# A helical minibinder against a mycobacterial alpha-amylase

The binder covers a mixed surface on alpha-amylase from Mycobacterium tuberculosis: a sheet bearing aliphatic and aromatic side chains, a helical flank, and loops with exposed backbone. All structures and binding effects described here are computed, and none has been measured.

Target sequence: MQPFITRLNIIRRLHPAFQQLRTIHFHHVDNDALLAYSKFDPATGDCVLVVVTLNAFGPEEATLWLDMAALGMEDYDRFWVRDEITGEEYQWGQANYIRIDPARAVAHIINMPAVPYESRNTLLRRR

Starting binder, 75 residues: DDEDLKEFKKAEKKIKKAIKNGDSDEEILKLIKEAVPILKKNENDSALIKLWKKLLKEFLDEYDDIVFLFMEAMQ

A model of the two together, with the target as the first chain:
């Protein structure tokens, strides 16, 4: 089993956000080869953001524009995130530089700040 | 290019049917692995990319595993 697949399976088990239906929100990426979406767990607030490449041939770069309201945030908020595949930490906001190299990994899986308790029911209805 | 789009649509139909039937992740992964080479042989084909994005988006809310199976097939 490839180390990447082993890491994916660990991430799936660690994050209840991946076990939830109807919490998905799509986020804008200024590169058509990329898909970005977030999910959260209403019980715990666990929130993950996935960026996946559909280009198998080479690296892709983009600006990721987060729908901040979908994350229970204000447009001006800054926050720390961790890439669950690499372990690297970044300070993010509404607009974030991303790069995906399929030779290393076809995705980023980002551990986002927990969705605030006060926002969870409103966000479930927003979809 | 047109032949590849037709080949993708046949594979897409099988994947959708398997998901709707509740087939196992292993069976669905096999179908995705048959379809991903179409994407891999067509560098920068925006039509195929759009079709794959549509397929993933359609099922992300119903079958969360589809993106993980896609990642496995791409890797």
């Amino acid at each position: 089993m490839q180390p990447f697949i082993t890491r994916l399976n660990i991430i799936r088990r660690l994050h209840p956000a991946f076990q939830q239906l109807r919490t998905i929100h799509f986020h804008h990426v200024d590169n058509d080869a990329l898909l970005a979406y977030s999910k959260f767990d209403p019980a715990t607030g666990d929130c993950v953001l996935v960026v996946v490449t559909l280009n198998a041939f080479g690296p892709e770069e983009a600006t990721l524009w987060l729908d901040m309201a979908a994350l229970g945030m204000e447009d001006y908020d800054r926050f720390w995130v961790r890439d669950e595949i690499t372990g690297e930490e970044y300070q993010w906001g509404q607009a974030n530089y991303i790069r995906i190299d399929p030779a290393r990994a076809v995705a980023h899986i980002i551990n986002m700040p927990a969705v605030p308790y006060e926002s969870r029911n409103t966000l479930l209805r927003r979809r | 290019d047109d032949e590849d789009l037709k080949e993708f649509k046949k594979a897409e139909k099988k994947i959708k049917k398997a998901i709707k039937n509740g087939d196992s992740d292993e069976e669905i992964l096999k179908l995705i692995k048959e379809a991903v080479p179409i994407l891999k042989k067509n560098e920068n084909d925006s039509a195929l990319i759009k079709l794959w994005k549509k397929l993933l988006k359609e099922f992300l809310d119903e079958y969360d595993d589809i993106v993980f199976l896609f990642m496995e097939a791409m890797q």

The binder's third and fourth helices lie across this surface, while its second helix and the following loop reach the edges. Each mutant is built on the running best, initially the starting binder, and compared with it. Replacements are always in the binder, and target residues are labelled as such.

## 1. Positions 61 and 70

With D to L at position 61 and F to H at position 70, computed binding is about the same, so the starting binder stays. Leucine cannot keep the hydrogen bond to the backbone of target R22 and only grazes its surroundings. Histidine gives up target V52 but retains L54 and bonds to the T53 backbone. These gains and losses may cancel.

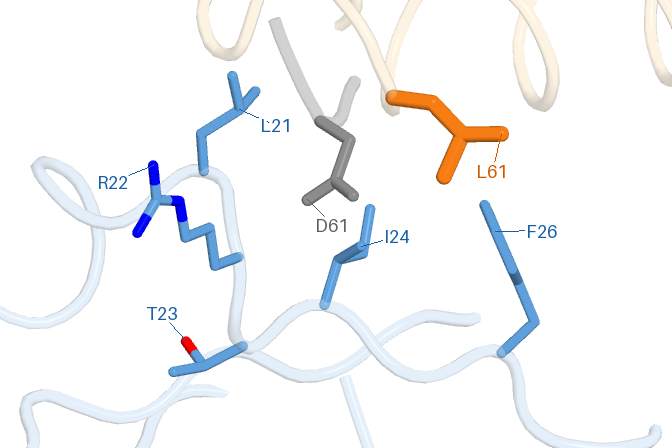
D to L at position 61 near target R22, I24 and F26, with the old side chain gray, the new one orange and target residues blue. Only one of the repeated predictions is pictured each time, with dashes for its possible hydrogen bonds; only those that persist from model to model count as bonds in the text.

## 2. Positions 52, 60, 68 and 72

W to L at position 52, L to E at position 60, F to Y at position 68 and E to L at position 72 are together expected to hurt badly. The binder shifts on the surface. Its L60 rests against target I24, F26 and Y37, which the charged glutamate abandons. Binder Y68 meets target I5 instead of L8, R12 and F18. Disturbing both hydrophobic patches probably unseats the helices.

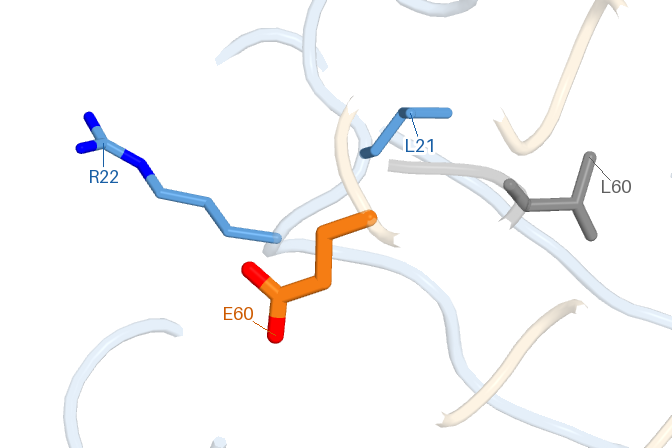
L to E at position 60 near target L21 and R22, with the old binder laid onto the new pose.

## 3. Positions 43, 53, 60 and 61

This mutant carries E to I at position 43, K to H at position 53, L to F at position 60 and D to I at position 61, and is inferior by the score. Phenylalanine reaches target L35 and V52 while losing I24. Histidine keeps the bond to the target backbone at L34 but not D32, and isoleucine drops the one at R22. The added packing may not repay those hydrogen bonds.

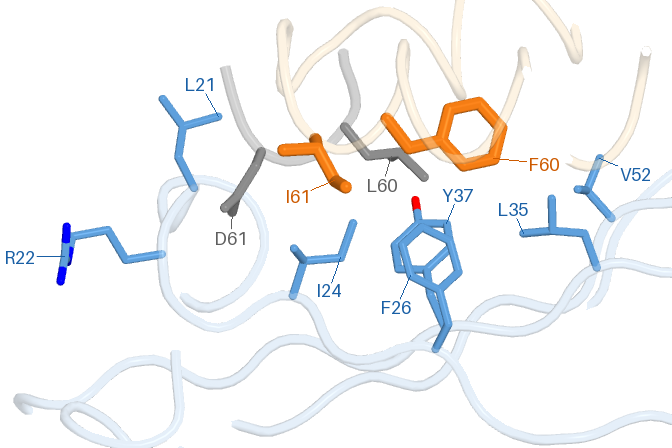
L to F at position 60 and D to I at position 61 near target R22, I24, F26 and Y37.

## 4. Positions 40, 56, 60 and 65

Computed binding goes down sharply with K to A at position 40, L to G at position 56, L to A at position 60 and D to M at position 65. The smaller residues no longer cover target A56, L35, F26 or Y37, methionine forfeits the salt bridge to target R12, and the binder moves. Glycine may also destabilize its helix.

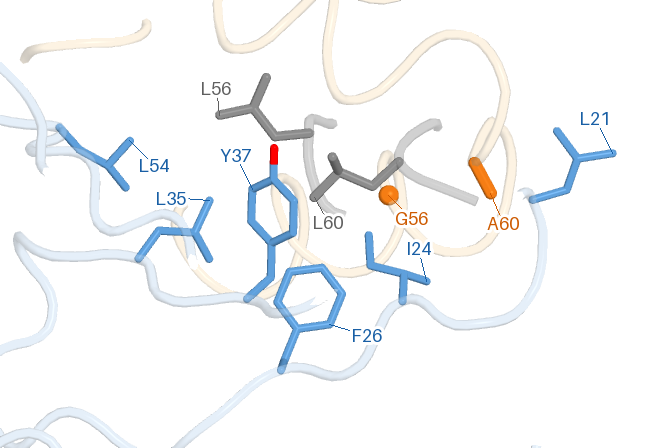
L to A at position 60 and L to G at position 56 near target F26, L35 and Y37.

## 5. Positions 25, 42, 62 and 65

D to E at position 25, N to R at position 42, E to Q at position 62 and D to N at position 65 give what is expected to be a stronger binder. It becomes the running best. The longer glutamate keeps the salt bridge to target R12, while asparagine exchanges its predecessor's salt bridge for a hydrogen bond and packing against that arginine. Positions 42 and 62 remain peripheral. Binder F68 and M71 gain target I109, so the fourth helix may sit better, though no single replacement can be credited.

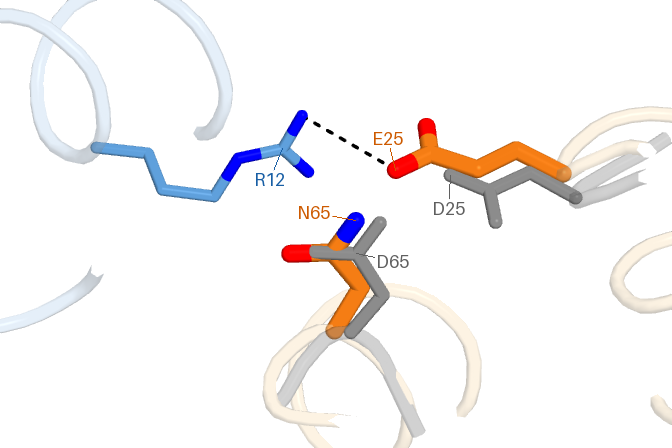
D to N at position 65 and D to E at position 25 beside target R12.

## 6. Positions 43 and 56

E to Q at position 43 with L to A at position 56 is expected to hurt greatly. Glutamine lies against target F57 just as glutamate does, whereas alanine scarcely reaches target L35. The shortened side chain is the likelier cause, in line with the glycine in mutant 4.

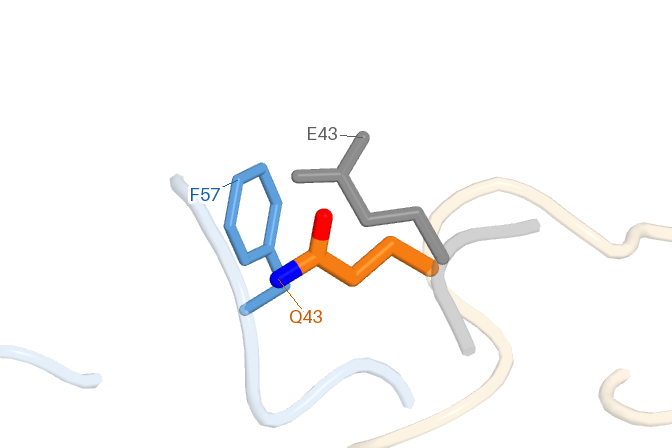
E to Q at position 43 beside target F57.

## 7. Positions 25 and 39

With E to S at position 25 and L to Q at position 39, computed binding goes down. Serine is short and uncharged, and the salt bridge to target R12 disappears. Glutamine bonds to the backbone of target L54 instead of packing against it, and binder W52 loses that leucine too. Either replacement could be responsible.

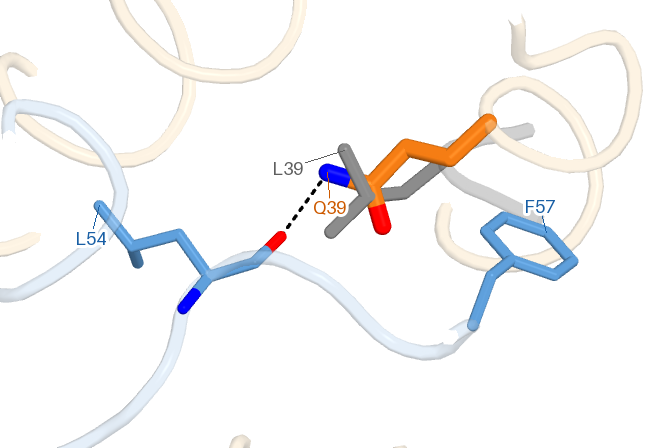
L to Q at position 39 near target L54 and F57.

## 8. Positions 39, 42, 60 and 72

The mutant with L to V at position 39, R to L at position 42, L to F at position 60 and E to L at position 72 is far inferior by the score. It cannot be placed reliably on the target, so no new contacts explain the result. The original leucines cover target L54 and the patch around F26, and binder E72 bonds to the backbone of target I5.

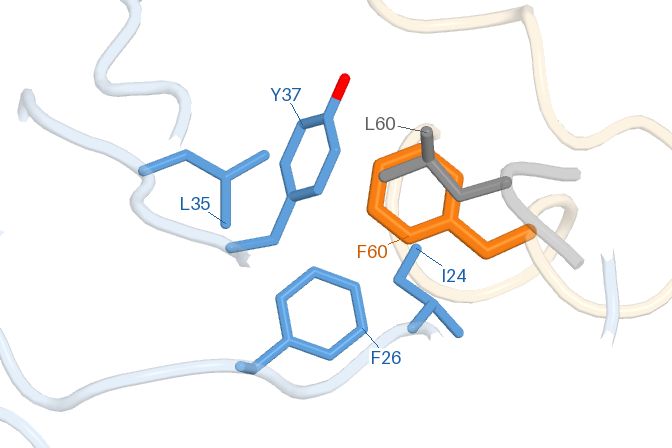
L to F at position 60 near target I24, F26, L35 and Y37.

## 9. Positions 42, 57, 67 and 71

R to H at position 42, K to L at position 57, V to Y at position 67 and M to L at position 71 are expected to yield a much weaker binder. Its placement is again too uncertain to interpret. In the running best, binder V67 sits against target Y37 and V52, where a tyrosine might not fit, but this is conjecture.

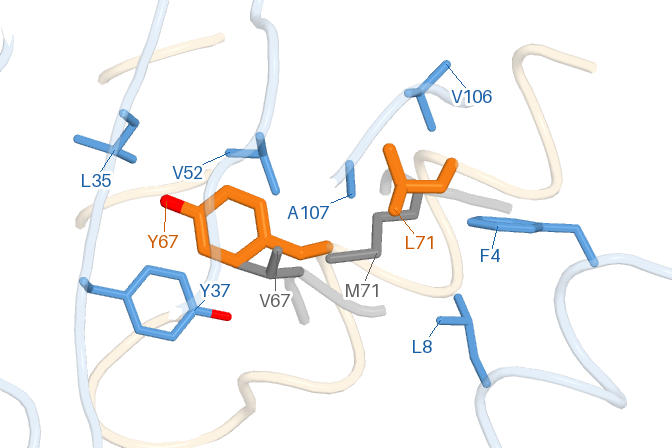
M to L at position 71 and V to Y at position 67 near target L8, Y37, V52 and V106.

## 10. Positions 25, 39, 64 and 70

Computed binding goes down steeply with E to Y at position 25, L to I at position 39, D to M at position 64 and F to W at position 70. Target R12 loses its bonds to binder positions 25 and 65, and neither isoleucine nor tryptophan keeps the packing on target L54. New contacts, methionine with target F18 and Q19 and tryptophan with T53 and V106, apparently fail to compensate.

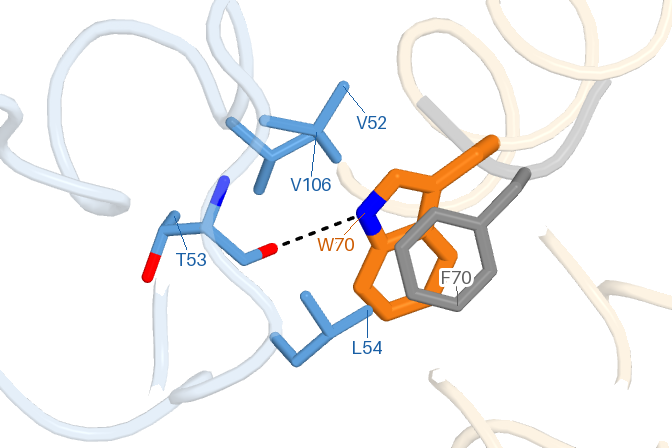
F to W at position 70 near target V52, T53, L54 and V106.

## 11. Positions 39, 51, 64 and 70

L to I at position 39, L to M at position 51, D to S at position 64 and F to Y at position 70 are expected to hurt severely. Positions 51 and 64 make little contact before or after. Tyrosine keeps target V52 and bonds to the T53 backbone, but binder positions 39, 52 and 70 all stop packing on target L54. Uncovering that leucine is a plausible cause.

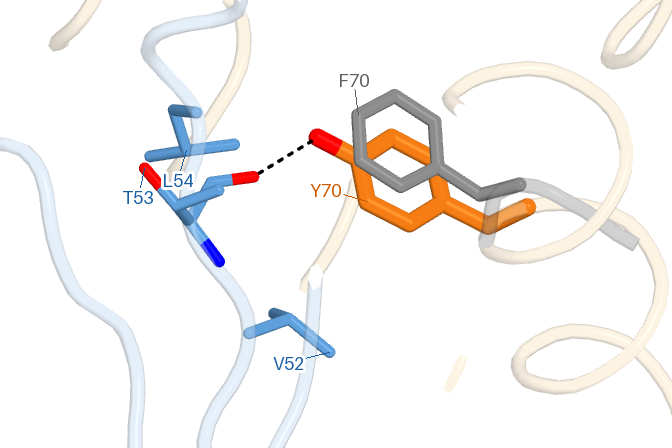
F to Y at position 70 near target V52, T53 and L54.

## 12. Positions 25, 49, 52 and 65

E to D at position 25, I to V at position 49, W to Y at position 52 and N to D at position 65 leave the design far inferior by the score. Valine still touches target L54, but the smaller ring at position 52 loses steady contact. Of the restored aspartates, only D65 pairs with target R12. The starting binder accommodates both, which casts suspicion on the reduced bulk beside target L54.

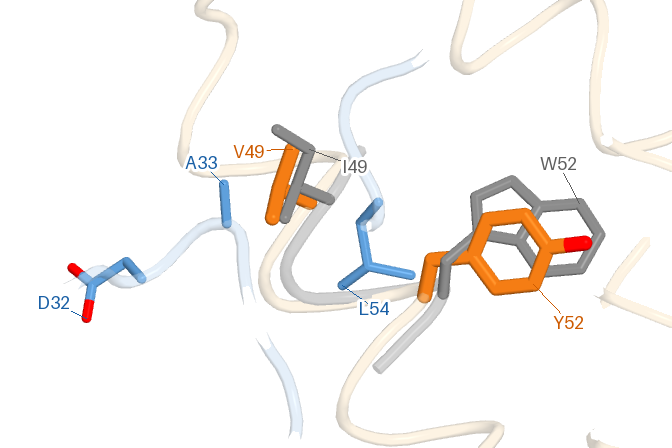
I to V at position 49 and W to Y at position 52 near target A33 and L54.

## 13. Positions 25 and 49

A weaker binder is expected from E to R at position 25 with I to L at position 49. Leucine retains target L54 and adds A33. Arginine puts a positive charge beside target R12 where there was a salt bridge, making repulsion the more likely explanation.

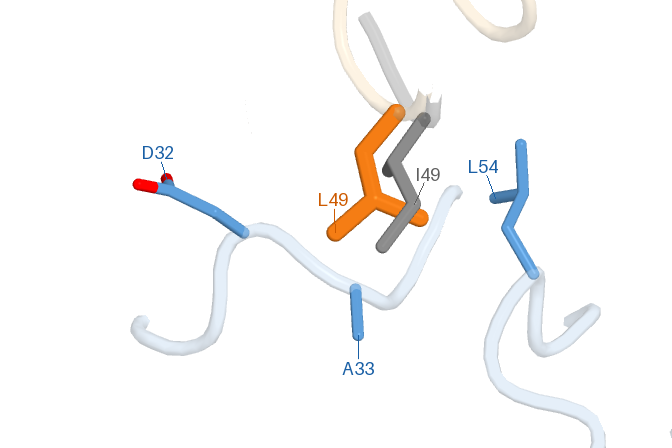
I to L at position 49 near target D32, A33 and L54.

## 14. Positions 49, 68, 70 and 72

With I to W at position 49, F to D at position 68, F to W at position 70 and E to V at position 72, computed binding goes down markedly. Both tryptophans touch target L54, while valine largely loses target I5. Aspartate pairs with target R12 as binder E25 lets go, but leaves target L8, F18 and I109 without the phenyl ring. A salt bridge seems a poor substitute for that hydrophobic cover.

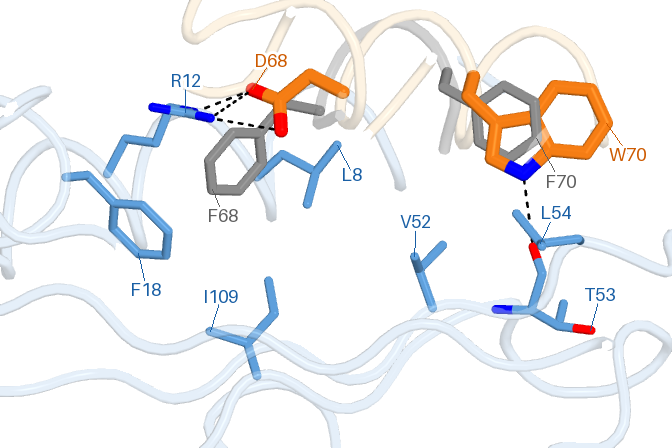
F to D at position 68 and F to W at position 70 near target L8, R12, F18 and L54.

## 15. Positions 64 and 71

D to P at position 64 and M to I at position 71 are together expected to help, and this mutant becomes the running best. Proline packs against target L21 and K39, which aspartate only brushes, and may suit the start of the fourth helix. Isoleucine keeps target L8, V106 and A107 while exchanging I109 for F4. Binder D61 also gains a salt bridge to target K39 and a bond to the R22 backbone.

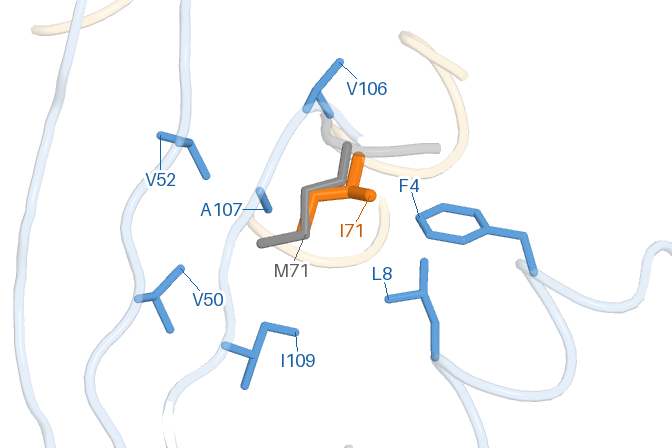
M to I at position 71 near target F4, L8, V106 and A107.

## 16. Positions 70 and 71

F to H at position 70 with I to M at position 71 is expected to hurt. Histidine keeps target L54 and bonds to the T53 backbone, and methionine adds target V52 and I109, so the local contacts do not explain the decline. Elsewhere, binder L39 loses target L54. Histidine is tolerated in mutant 1, which tentatively points to an advantage for isoleucine at position 71.

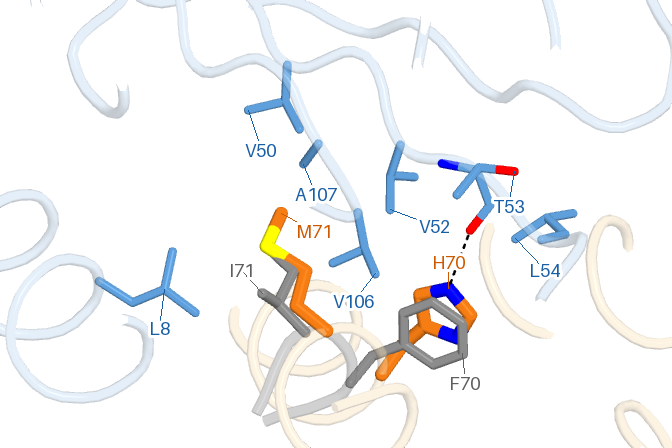
I to M at position 71 and F to H at position 70 near target V52, T53, L54 and V106.

## The resulting design

Mutant 15 is the overall best. It retains the replacements of mutant 5, has a confidently predicted interface, and is expected to bind more strongly than the starting design.

Final sequence: DDEDLKEFKKAEKKIKKAIKNGDSEEEILKLIKEAVPILKKRENDSALIKLWKKLLKEFLDQYPNIVFLFIEAMQ

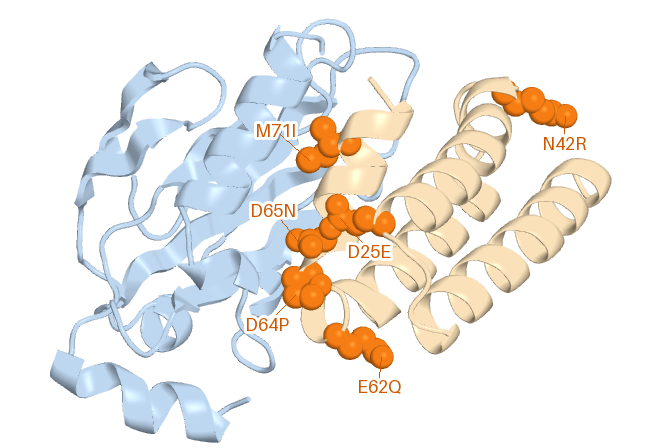
The final complex, with the target pale blue, the binder pale orange and side chains that differ from the start as orange spheres.

## What this target wants

The predictions favor continuous hydrophobic cover, although grouped replacements leave individual preferences uncertain. Binder L39, I49, W52 and F70 surround target L54. Binder L56 and L60 cover target L35, F26 and Y37, with the compact V67 alongside. On the helical flank, binder F68 and I71 cover target F4, L8 and F18.

Around these patches, the favored design places glutamate at position 25 opposite target R12, lysine at position 53 against the target backbone at D32 and L34, and proline at position 64 beside an aspartate at position 61 that pairs with target K39.

The predictions argue against shrinking positions 52, 56 or 60, putting acids at positions 60 or 68, or bringing a positive charge near target R12. Even similar hydrophobic residues deserve caution at position 39, and larger rings at positions 60 and 70 appear only in mutants with lower computed binding.